# A nanobody on the sheet of a DUF3617 protein

The surface this binder covers is a stretch of beta strands, bordered by loops, on a DUF3617 domain-containing protein from Sphingomonadales. The binder is a 123-residue nanobody. Every structure here is computed, and every verdict on binding comes from those models rather than from measurement.

Target sequence: MRSLLLRAALGLGIGLAATAAASPETARDLSALSALDSGRWQIRDLDSGASQTLCVGDRRVLMQIRHGAAQCEWTVIRNEARQSTITYSCPNGSGRTAMRLETPRLAQIDSQGVLNGIPYGMRAEARRTGACR

Starting nanobody: QVQLVETGGGLVQAGGSLRLSCVASGGTFKVPLWGWFRQAPGKERDFVAGILPALDSTYYQDSVKGRFTISRDNAKNTVYLQMNSLKPEDTAVYYCKAVVLLSSDPRRVYPVWGRGTLVTVSS

This is the structural model for those sequences.
Amino acid sequence: MRSLLLRAALGLGIGLAATAAASPETARDLSALSALDSGRWQIRDLDSGASQTLCVGDRRVLMQIRHGAAQCEWTVIRNEARQSTITYSCPNGSGRTAMRLETPRLAQIDSQGVLNGIPYGMRAEARRTGACR
Amino acid sequence: QVQLVETGGGLVQAGGSLRLSCVASGGTFKVPLWGWFRQAPGKERDFVAGILPALDSTYYQDSVKGRFTISRDNAKNTVYLQMNSLKPEDTAVYYCKAVVLLSSDPRRVYPVWGRGTLVTVSS
């Protein structure tokens, strides 16, 4: 059976949201970020050599590592297949992250920001090393 | 509730200049981010320029870098967009965005948008 009516019902049911809530910059998926695998990731600071491990289910945490799971407002500056750049504004700080996708398990991260009044900077290699436990 | 009002749009010849202003008002708040976006006919709204005050940093879409300058006046809760060397491709409705942190709700930030101002660049 041809399901022409199926699509029409869904389209009309969504018309309400398109008016005001369809702010394009906050609803966009980041292509490079969406391509990363979930799992256990090692974040290695390229300047100090220090490493940390994150369990990444929501890839968004990689764009605001120093702020963790804080509820931040993102502004997308660049959204390309292999490169994403955002700013994030959180109640206790703000920052900018540029992320370059090398493979689904390897990314380069450059973040600058302020957290609780203290500036930070990080150039890091992020590499998926396994599953989360 | 915080409101943003843009002014300064209009009709200008290619090669000309315009200065847009955006004033935020309506309560006690901080603005951790100011931005300008634009929407050309038939296109999605795209980023143009932004200021992140915490880093004293500015950001620009590649196509406007060197021609447009974003700046702000903290005392007036105002952000500006100086647009020089305008091209017909710059024709769009320009929107101001602010991310605000209200004194009355210090655990959350939220975006506020202006209603936009039309810029038309004729050849």
């Amino acid at each position: 059976m041809r399901s022409l009516l199926l699509r029409a019902a869904l389209g009309l049911g969504i018309g309400l949201a398109a008016t005001a809530a369809a702010s394009p910059e906050t609803a966009r998926d980041l292509s490079a970020l969406s391509a990363l695998d979930s799992g256990r990731w090692q974040i290695r600071d390229l300047d100090s050599g220090a490493s940390q491990t994150l369990c990444v289910g929501d890839r968004r945490v990689l764009m605001q590592i120093r702020h963790g799971a804080a509820q931040c407002e993102w502004t997308v500056i660049r959204n390309e297949a292999r490169q994403s750049t955002i700013t994030y504004s959180c109640p206790n700080g703000s920052g900018r992250t540029a992320m370059r996708l090398e493979t689904p398990r390897l990314a380069q991260i450059d973040s600058q920001g302020v957290l609780n009044g203290i500036p930070y900077g990080m150039r890091a290699e992020a590499r998926r090393t396994g599953a989360c436990r | 509730q915080v409101q943003l009002v843009e002014t300064g749009g209009g009709l200008v010849q290619a090669g000309g200049s315009l200065r847009l202003s955006c004033v935020a008002s309506g309560g006690t708040f901080k603005v951790p981010l100011w931005g300008w976006f634009r929407q050309a006919p038939g296109k999605e709204r795209d980023f143009v320029a932004g200021i992140l005050p915490a880093l004293d940093s500015t950001y620009y879409q590649d196509s406007v870098k060197g021609r447009f300058t974003i700046s702000r006046d903290n005392a007036k809760n105002t952000v500006y967009l100086q647009m020089n060397s305008l091209k017909p491709e710059d024709t769009a409705v320009y929107y101001c965005k602010a991310v605000v942190l209200l004194s009355s709700d210090p655990r959350r930030v939220y975006p506020v948008w202006g209603r936009g101002t039309l810029v038309t660049v004729s050849s």

Numbering runs sequentially along each chain, without an antibody scheme. Each mutant is built on the best design so far, called the template, and compared with it.

## The loops against the sheet

The binder's V99, in CDR3, rests on the target's E73 and S89, while R107 grazes target P91. Will V to Y at position 99 and R to Y at position 107 let it engage more strongly? No, far less strongly, the model predicts, and no reliable pose emerges. Tyrosine may be too large for the valine's space, though either substitution could be responsible.

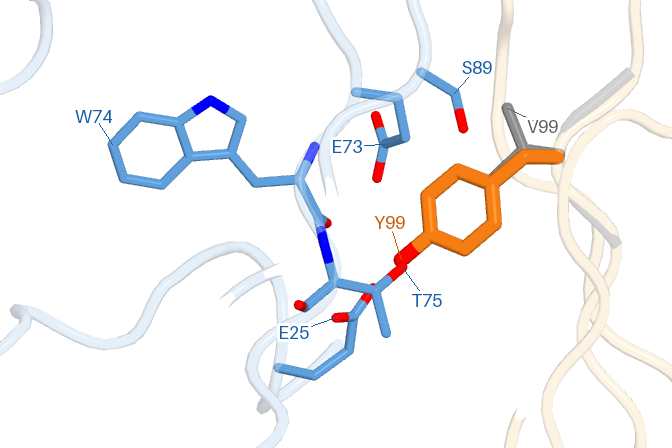
V to Y at position 99, overlaid on the template's pose near target E73 and S89, with the old side chain gray, the new orange and the target blue. These views use one predicted model apiece and draw its polar contacts as dashes; the text follows the consensus of the predictions, so the two can differ.

In CDR1, P32 lies on target S89; in CDR2, L55 meets target Q112 and G113, and Y59 covers target I77, T87 and R96. Judge P to T at position 32, L to Y at position 55 and Y to E at position 59: does predicted binding drop? Yes, steeply, with no dependable placement. Losing the ring that spans three target residues is one plausible cause.

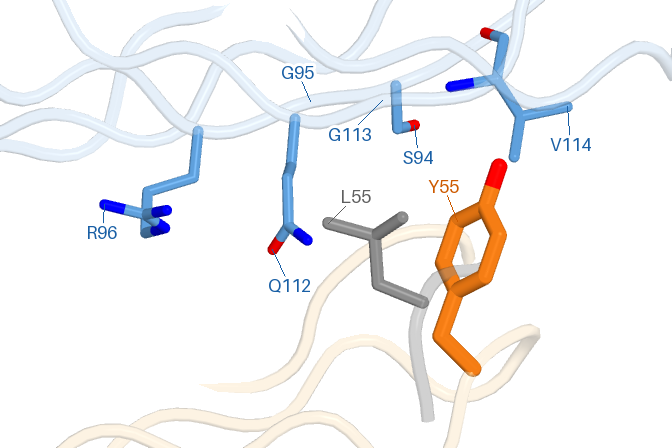
L to Y at position 55, overlaid on the template's pose near target Q112, G113 and V114.

CDR3's L101 leans on target P91, R107 skims it, and V109 lies against target E73, C90 and P91. Do L to P at position 101, R to K at position 107 and V to R at position 109 make the binder stickier? No, it is predicted to be less sticky. P101 has no lasting contact, K107 still skims P91, and R109 trades the valine's partners for packing and a hydrogen bond with target S89. Among other shifts, the binder's K97 loses its salt bridge to E73. This rim seems to prefer nonpolar cover.

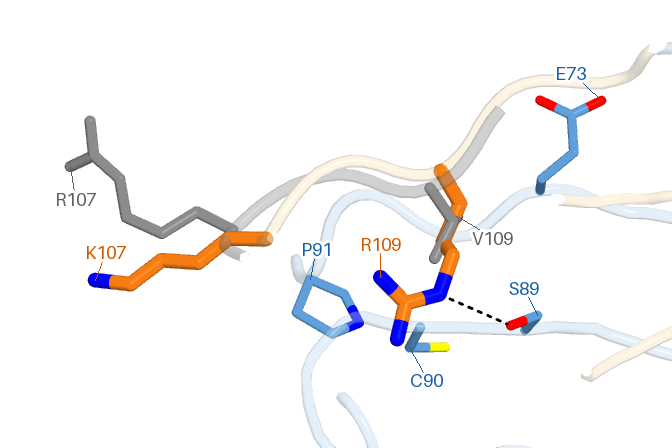
V to R at position 109 and R to K at position 107, with target E73, S89, C90 and P91.

## The acidic pair, E25 and E73

CDR3's K97 forms salt bridges with both target glutamates and a hydrogen bond with target T75. V99 lies on target E73 and S89, and CDR2's A54 brushes target S94 and V114. Might you tell me whether A to N at position 54, K to N at position 97 and V to Y at position 99 make a weaker binder? Yes, far weaker by prediction, with no convincing pose. Asparagine cannot balance the acids, although the tyrosine is also a suspect.

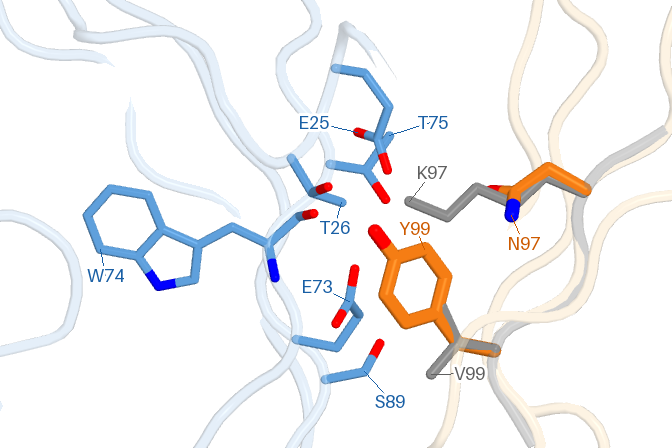
V to Y at position 99 and K to N at position 97, overlaid on the template's pose near target E25, E73, T75 and S89.

Again K97 bridges the glutamates, while L101 rests on target P91 and R108 just reaches it. Will K to Q at position 97, L to K at position 101 and R to W at position 108 strengthen engagement? No, it is predicted to be much weaker, and the pose is uncertain. Glutamine offers length but no charge, which may matter, though three residues change together.

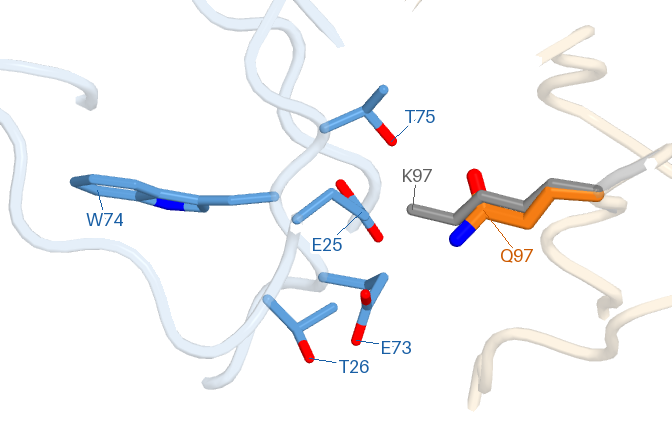
K to Q at position 97, overlaid on the template's pose near target E25, E73 and T75.

## The strands around T87

CDR1's L33 sits on target T75 and T87, A54 brushes target S94 and V114, and V99 covers target E73 and S89. Judge L to H at position 33, A to H at position 54 and V to H at position 99: does predicted binding drop? Yes, it drops. H33 keeps both threonines and hydrogen-bonds to T87, H54 grazes only V114, and H99 adds packing on target W74 and hydrogen bonds to T75 and S89. However, the binder's F37, R45 and L52 each lose a contact. Polar groups must shed water to bind, so their new bonds may not repay the cost.

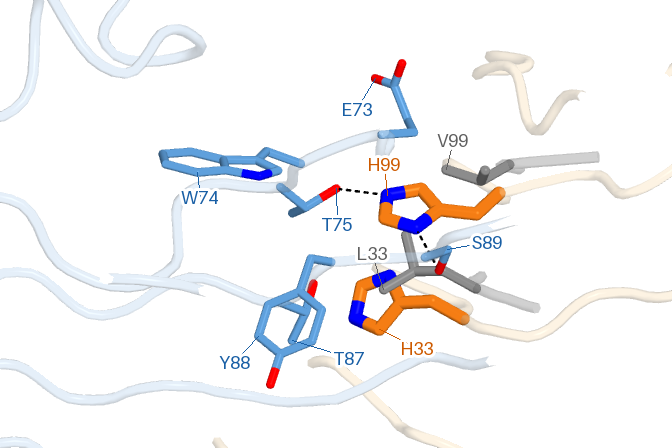
V to H at position 99 and L to H at position 33, with target E73, W74, T75, T87 and S89.

CDR2's L52 lies over target T87, S94 and G95, L55 over target Q112 and G113, and L101 on target P91. Is the binder stickier with L to F at position 52, L to Y at position 55 and L to N at position 101? No, far less sticky in the model, which cannot place it with confidence. Two new rings may crowd CDR2, or asparagine may cover the proline poorly.

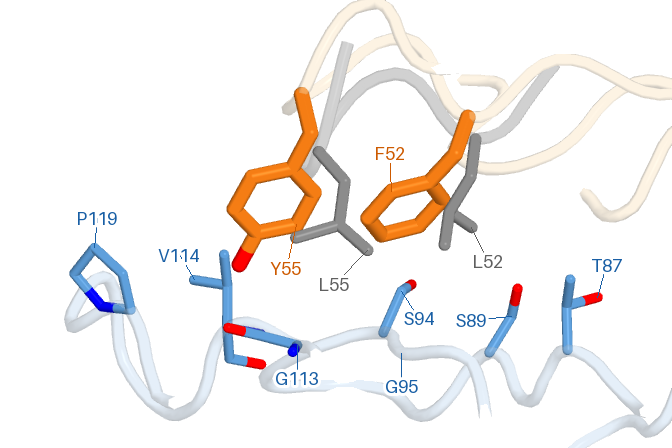
L to Y at position 55 and L to F at position 52, overlaid on the template's pose near target T87, S94, G95 and G113.

The binder's L33, L52 and Y59 all touch target T87, with T75, G95 and I77 among their respective neighbours. I wonder whether L to P at position 33, L to N at position 52 and Y to R at position 59 weaken binding. Yes, greatly, the prediction says, and no trustworthy pose remains. Much of the nonpolar cover over T87 probably disappears, and arginine could also repel target R96.

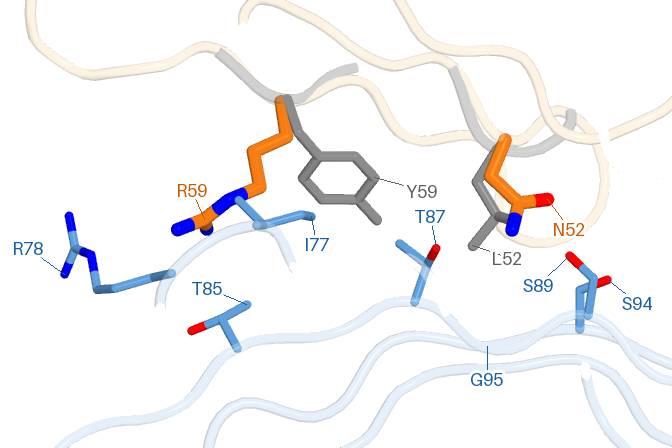
Y to R at position 59 and L to N at position 52, overlaid on the template's pose near target I77, T87, S94 and G95.

## The P91 rim and the CDR2 side

CDR3's V100 has no consistent target contact, and L101 rests on target P91. Will V to I at position 100 and L to I at position 101 let the binder engage more strongly? Yes, more strongly by prediction, and both substitutions enter the template. I100 still has no stable contact and I101 only brushes target C90 and P91, but the binder's V109 now also meets target C72 and S89. The benefit may be indirect, with the isoleucines settling the loop.

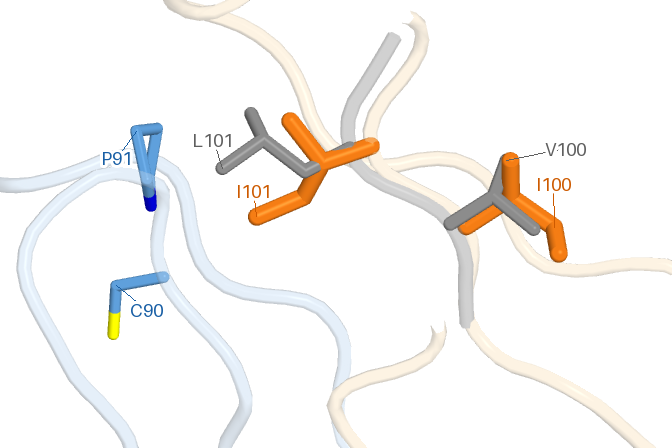
L to I at position 101 and V to I at position 100, with target C90 and P91.

In this template, L52 covers target S94 and G95, and Y59 still spans target I77, T87 and R96. Judge L to W at position 52 and Y to F at position 59: does predicted binding fall? Yes, sharply, leaving no credible pose. Tryptophan may not fit so near the target's backbone, but the missing tyrosine hydroxyl cannot be ruled out.

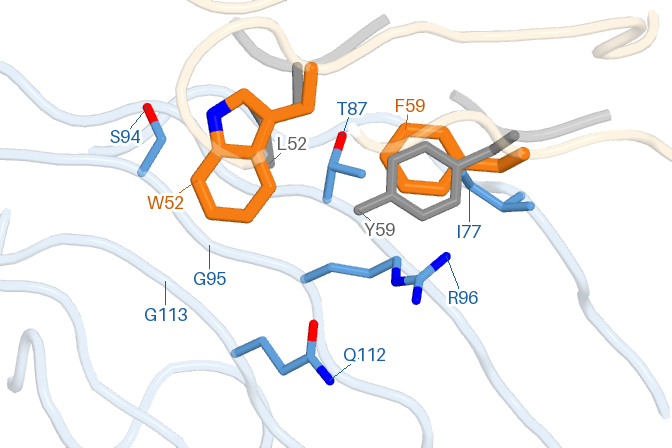
L to W at position 52 and Y to F at position 59, with target I77, T87, S94, G95 and R96.

L33 rests on target T75 and T87, and L55 on target Q112 and G113. Do L to Q at position 33 and L to Y at position 55 make the binder stickier? No, it is predicted to be far less sticky. Q33 swaps packing for hydrogen bonds to target T75, T87 and S89, Y55 shifts onto target G113 and V114, and the binder's W113 leaves target E25. As with histidine, hydrogen bonds at position 33 may be a poor exchange for a nonpolar side chain, though the tyrosine could share the blame.

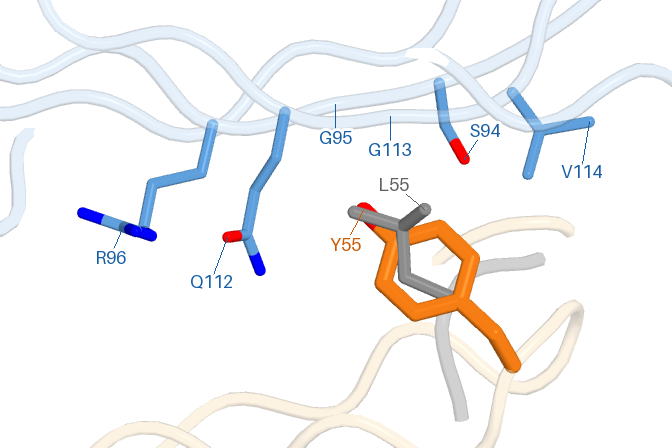
L to Y at position 55, with the template overlaid on the mutant's pose near target Q112, G113 and V114.

Within CDR2, L52 covers target S94 and G95, A54 brushes target S94 and V114, and Y59 spans target I77, T87 and R96. Could you say whether L to N at position 52, A to M at position 54 and Y to H at position 59 give a weaker binder? Yes, much weaker in the model, with no settled pose. More polar residues at 52 and 59 may cover the strands less well.

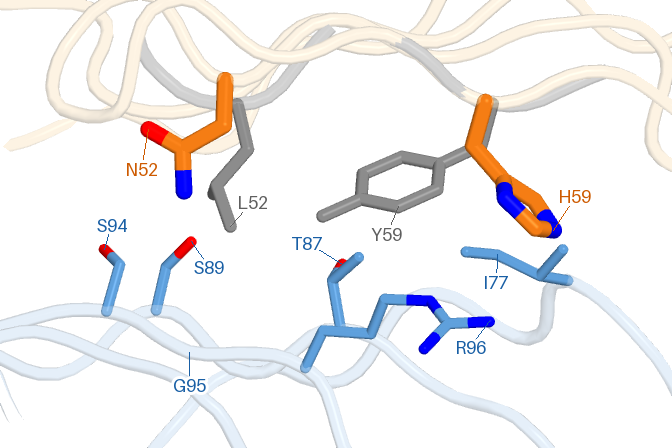
Y to H at position 59 and L to N at position 52, overlaid on the template's pose near target I77, T87, S94, G95 and R96.

## CDR3 and its neighbouring loops

K97 pairs with target E25 and E73 and hydrogen-bonds to target T75 and the W74 backbone, while CDR3's P106 skims target P91. Will K to T at position 97 and P to Y at position 106 strengthen engagement? No, predicted binding is far weaker, and the pose is unresolved. Threonine is short and neutral, and the losses with asparagine and glutamine likewise suggest a need for positive charge.

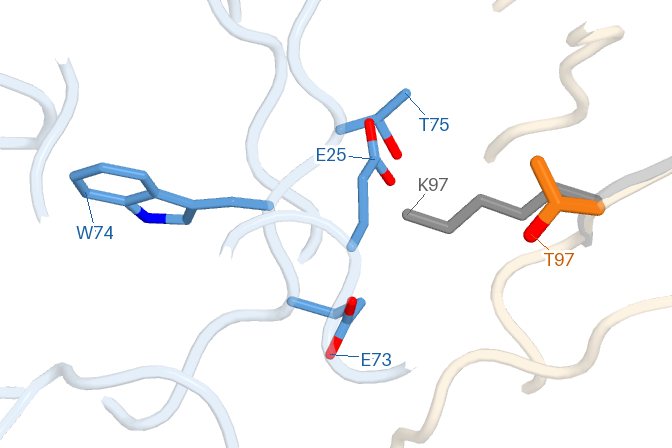
K to T at position 97, overlaid on the template's pose near target E25, E73, W74 and T75.

L55 meets target Q112 and G113, and CDR3's P111 lies on target E73. Judge L to Y at position 55 and P to A at position 111: does predicted binding drop? Yes, heavily, without a reliable pose. Every mutant with Y55 fares badly, which casts suspicion on its bulk, but alanine may also loosen CDR3.

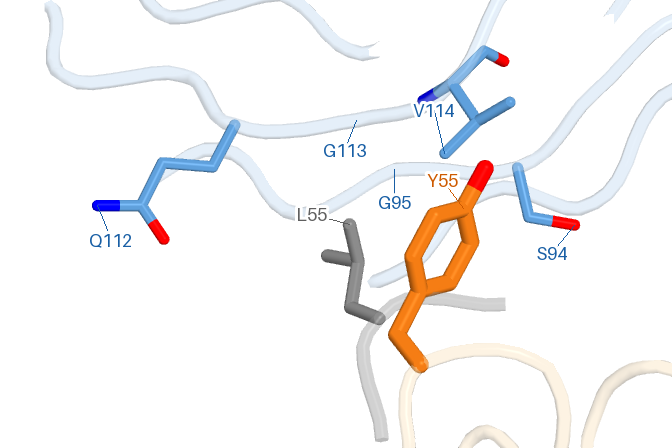
L to Y at position 55, overlaid on the template's pose near target Q112, G113 and V114.

L33 sits on target T75 and T87, while P106 and R107 graze target P91. Do L to F at position 33, P to S at position 106 and R to D at position 107 make the binder stickier? Yes, it is predicted to be stickier, and all three are kept. F33 covers the same threonines, S106 and D107 still only graze P91, and framework residue F47 gains contact with T75. A broader nonpolar face may suit the threonines, but the contacts do not show which substitution earns the gain.

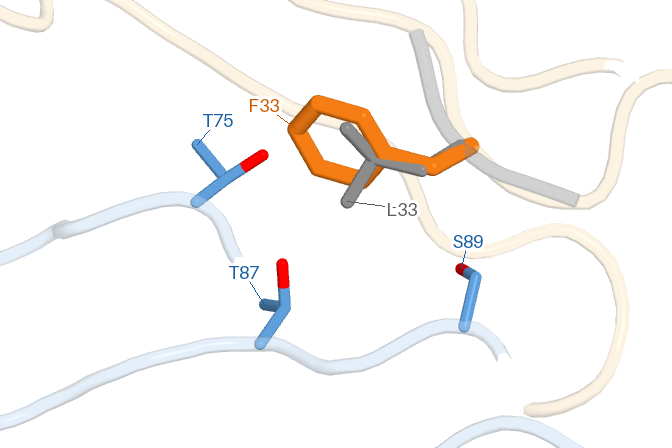
L to F at position 33, with target T75, T87 and S89.

## The whole interface

That mutant is the best design overall, with a confidently modelled interface and predicted binding far better than the start's. It differs from the start at F33, I100, I101, S106 and D107.

Final nanobody: QVQLVETGGGLVQAGGSLRLSCVASGGTFKVPFWGWFRQAPGKERDFVAGILPALDSTYYQDSVKGRFTISRDNAKNTVYLQMNSLKPEDTAVYYCKAVIILSSDSDRVYPVWGRGTLVTVSS

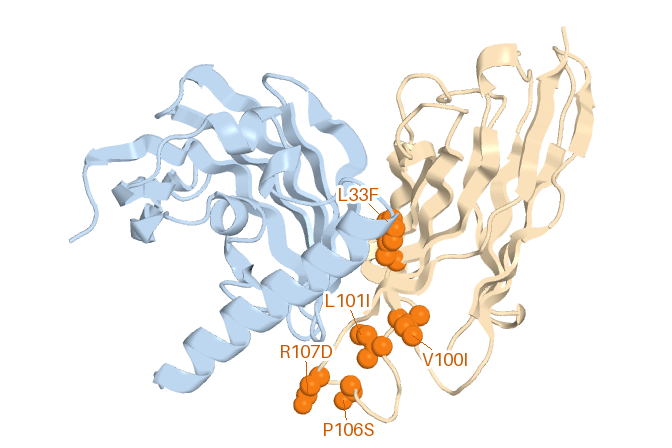
The final complex, with the target pale blue, the binder pale orange and the side chains that differ from the start as orange spheres.

No substitution is tested alone, so these preferences are inferences. The predictions favor lysine at binder position 97, facing target E25 and E73, and nonpolar cover on the strands: phenylalanine at 33 over T75 and T87, supported by framework F37 and F47, with tyrosine at 59 across I77, T87 and R96. They favor leucines at 52 and 55 beside target G95 and G113, and compact nonpolar residues at 99, 101, 109 and 111 along target E73, S89 and P91. Positions 106 and 107 accept small polar or acidic side chains.

They disfavor a neutral residue at 97, rings at 52, 55 or 99, and trading nonpolar packing for extra hydrogen bonds at 33 or 109.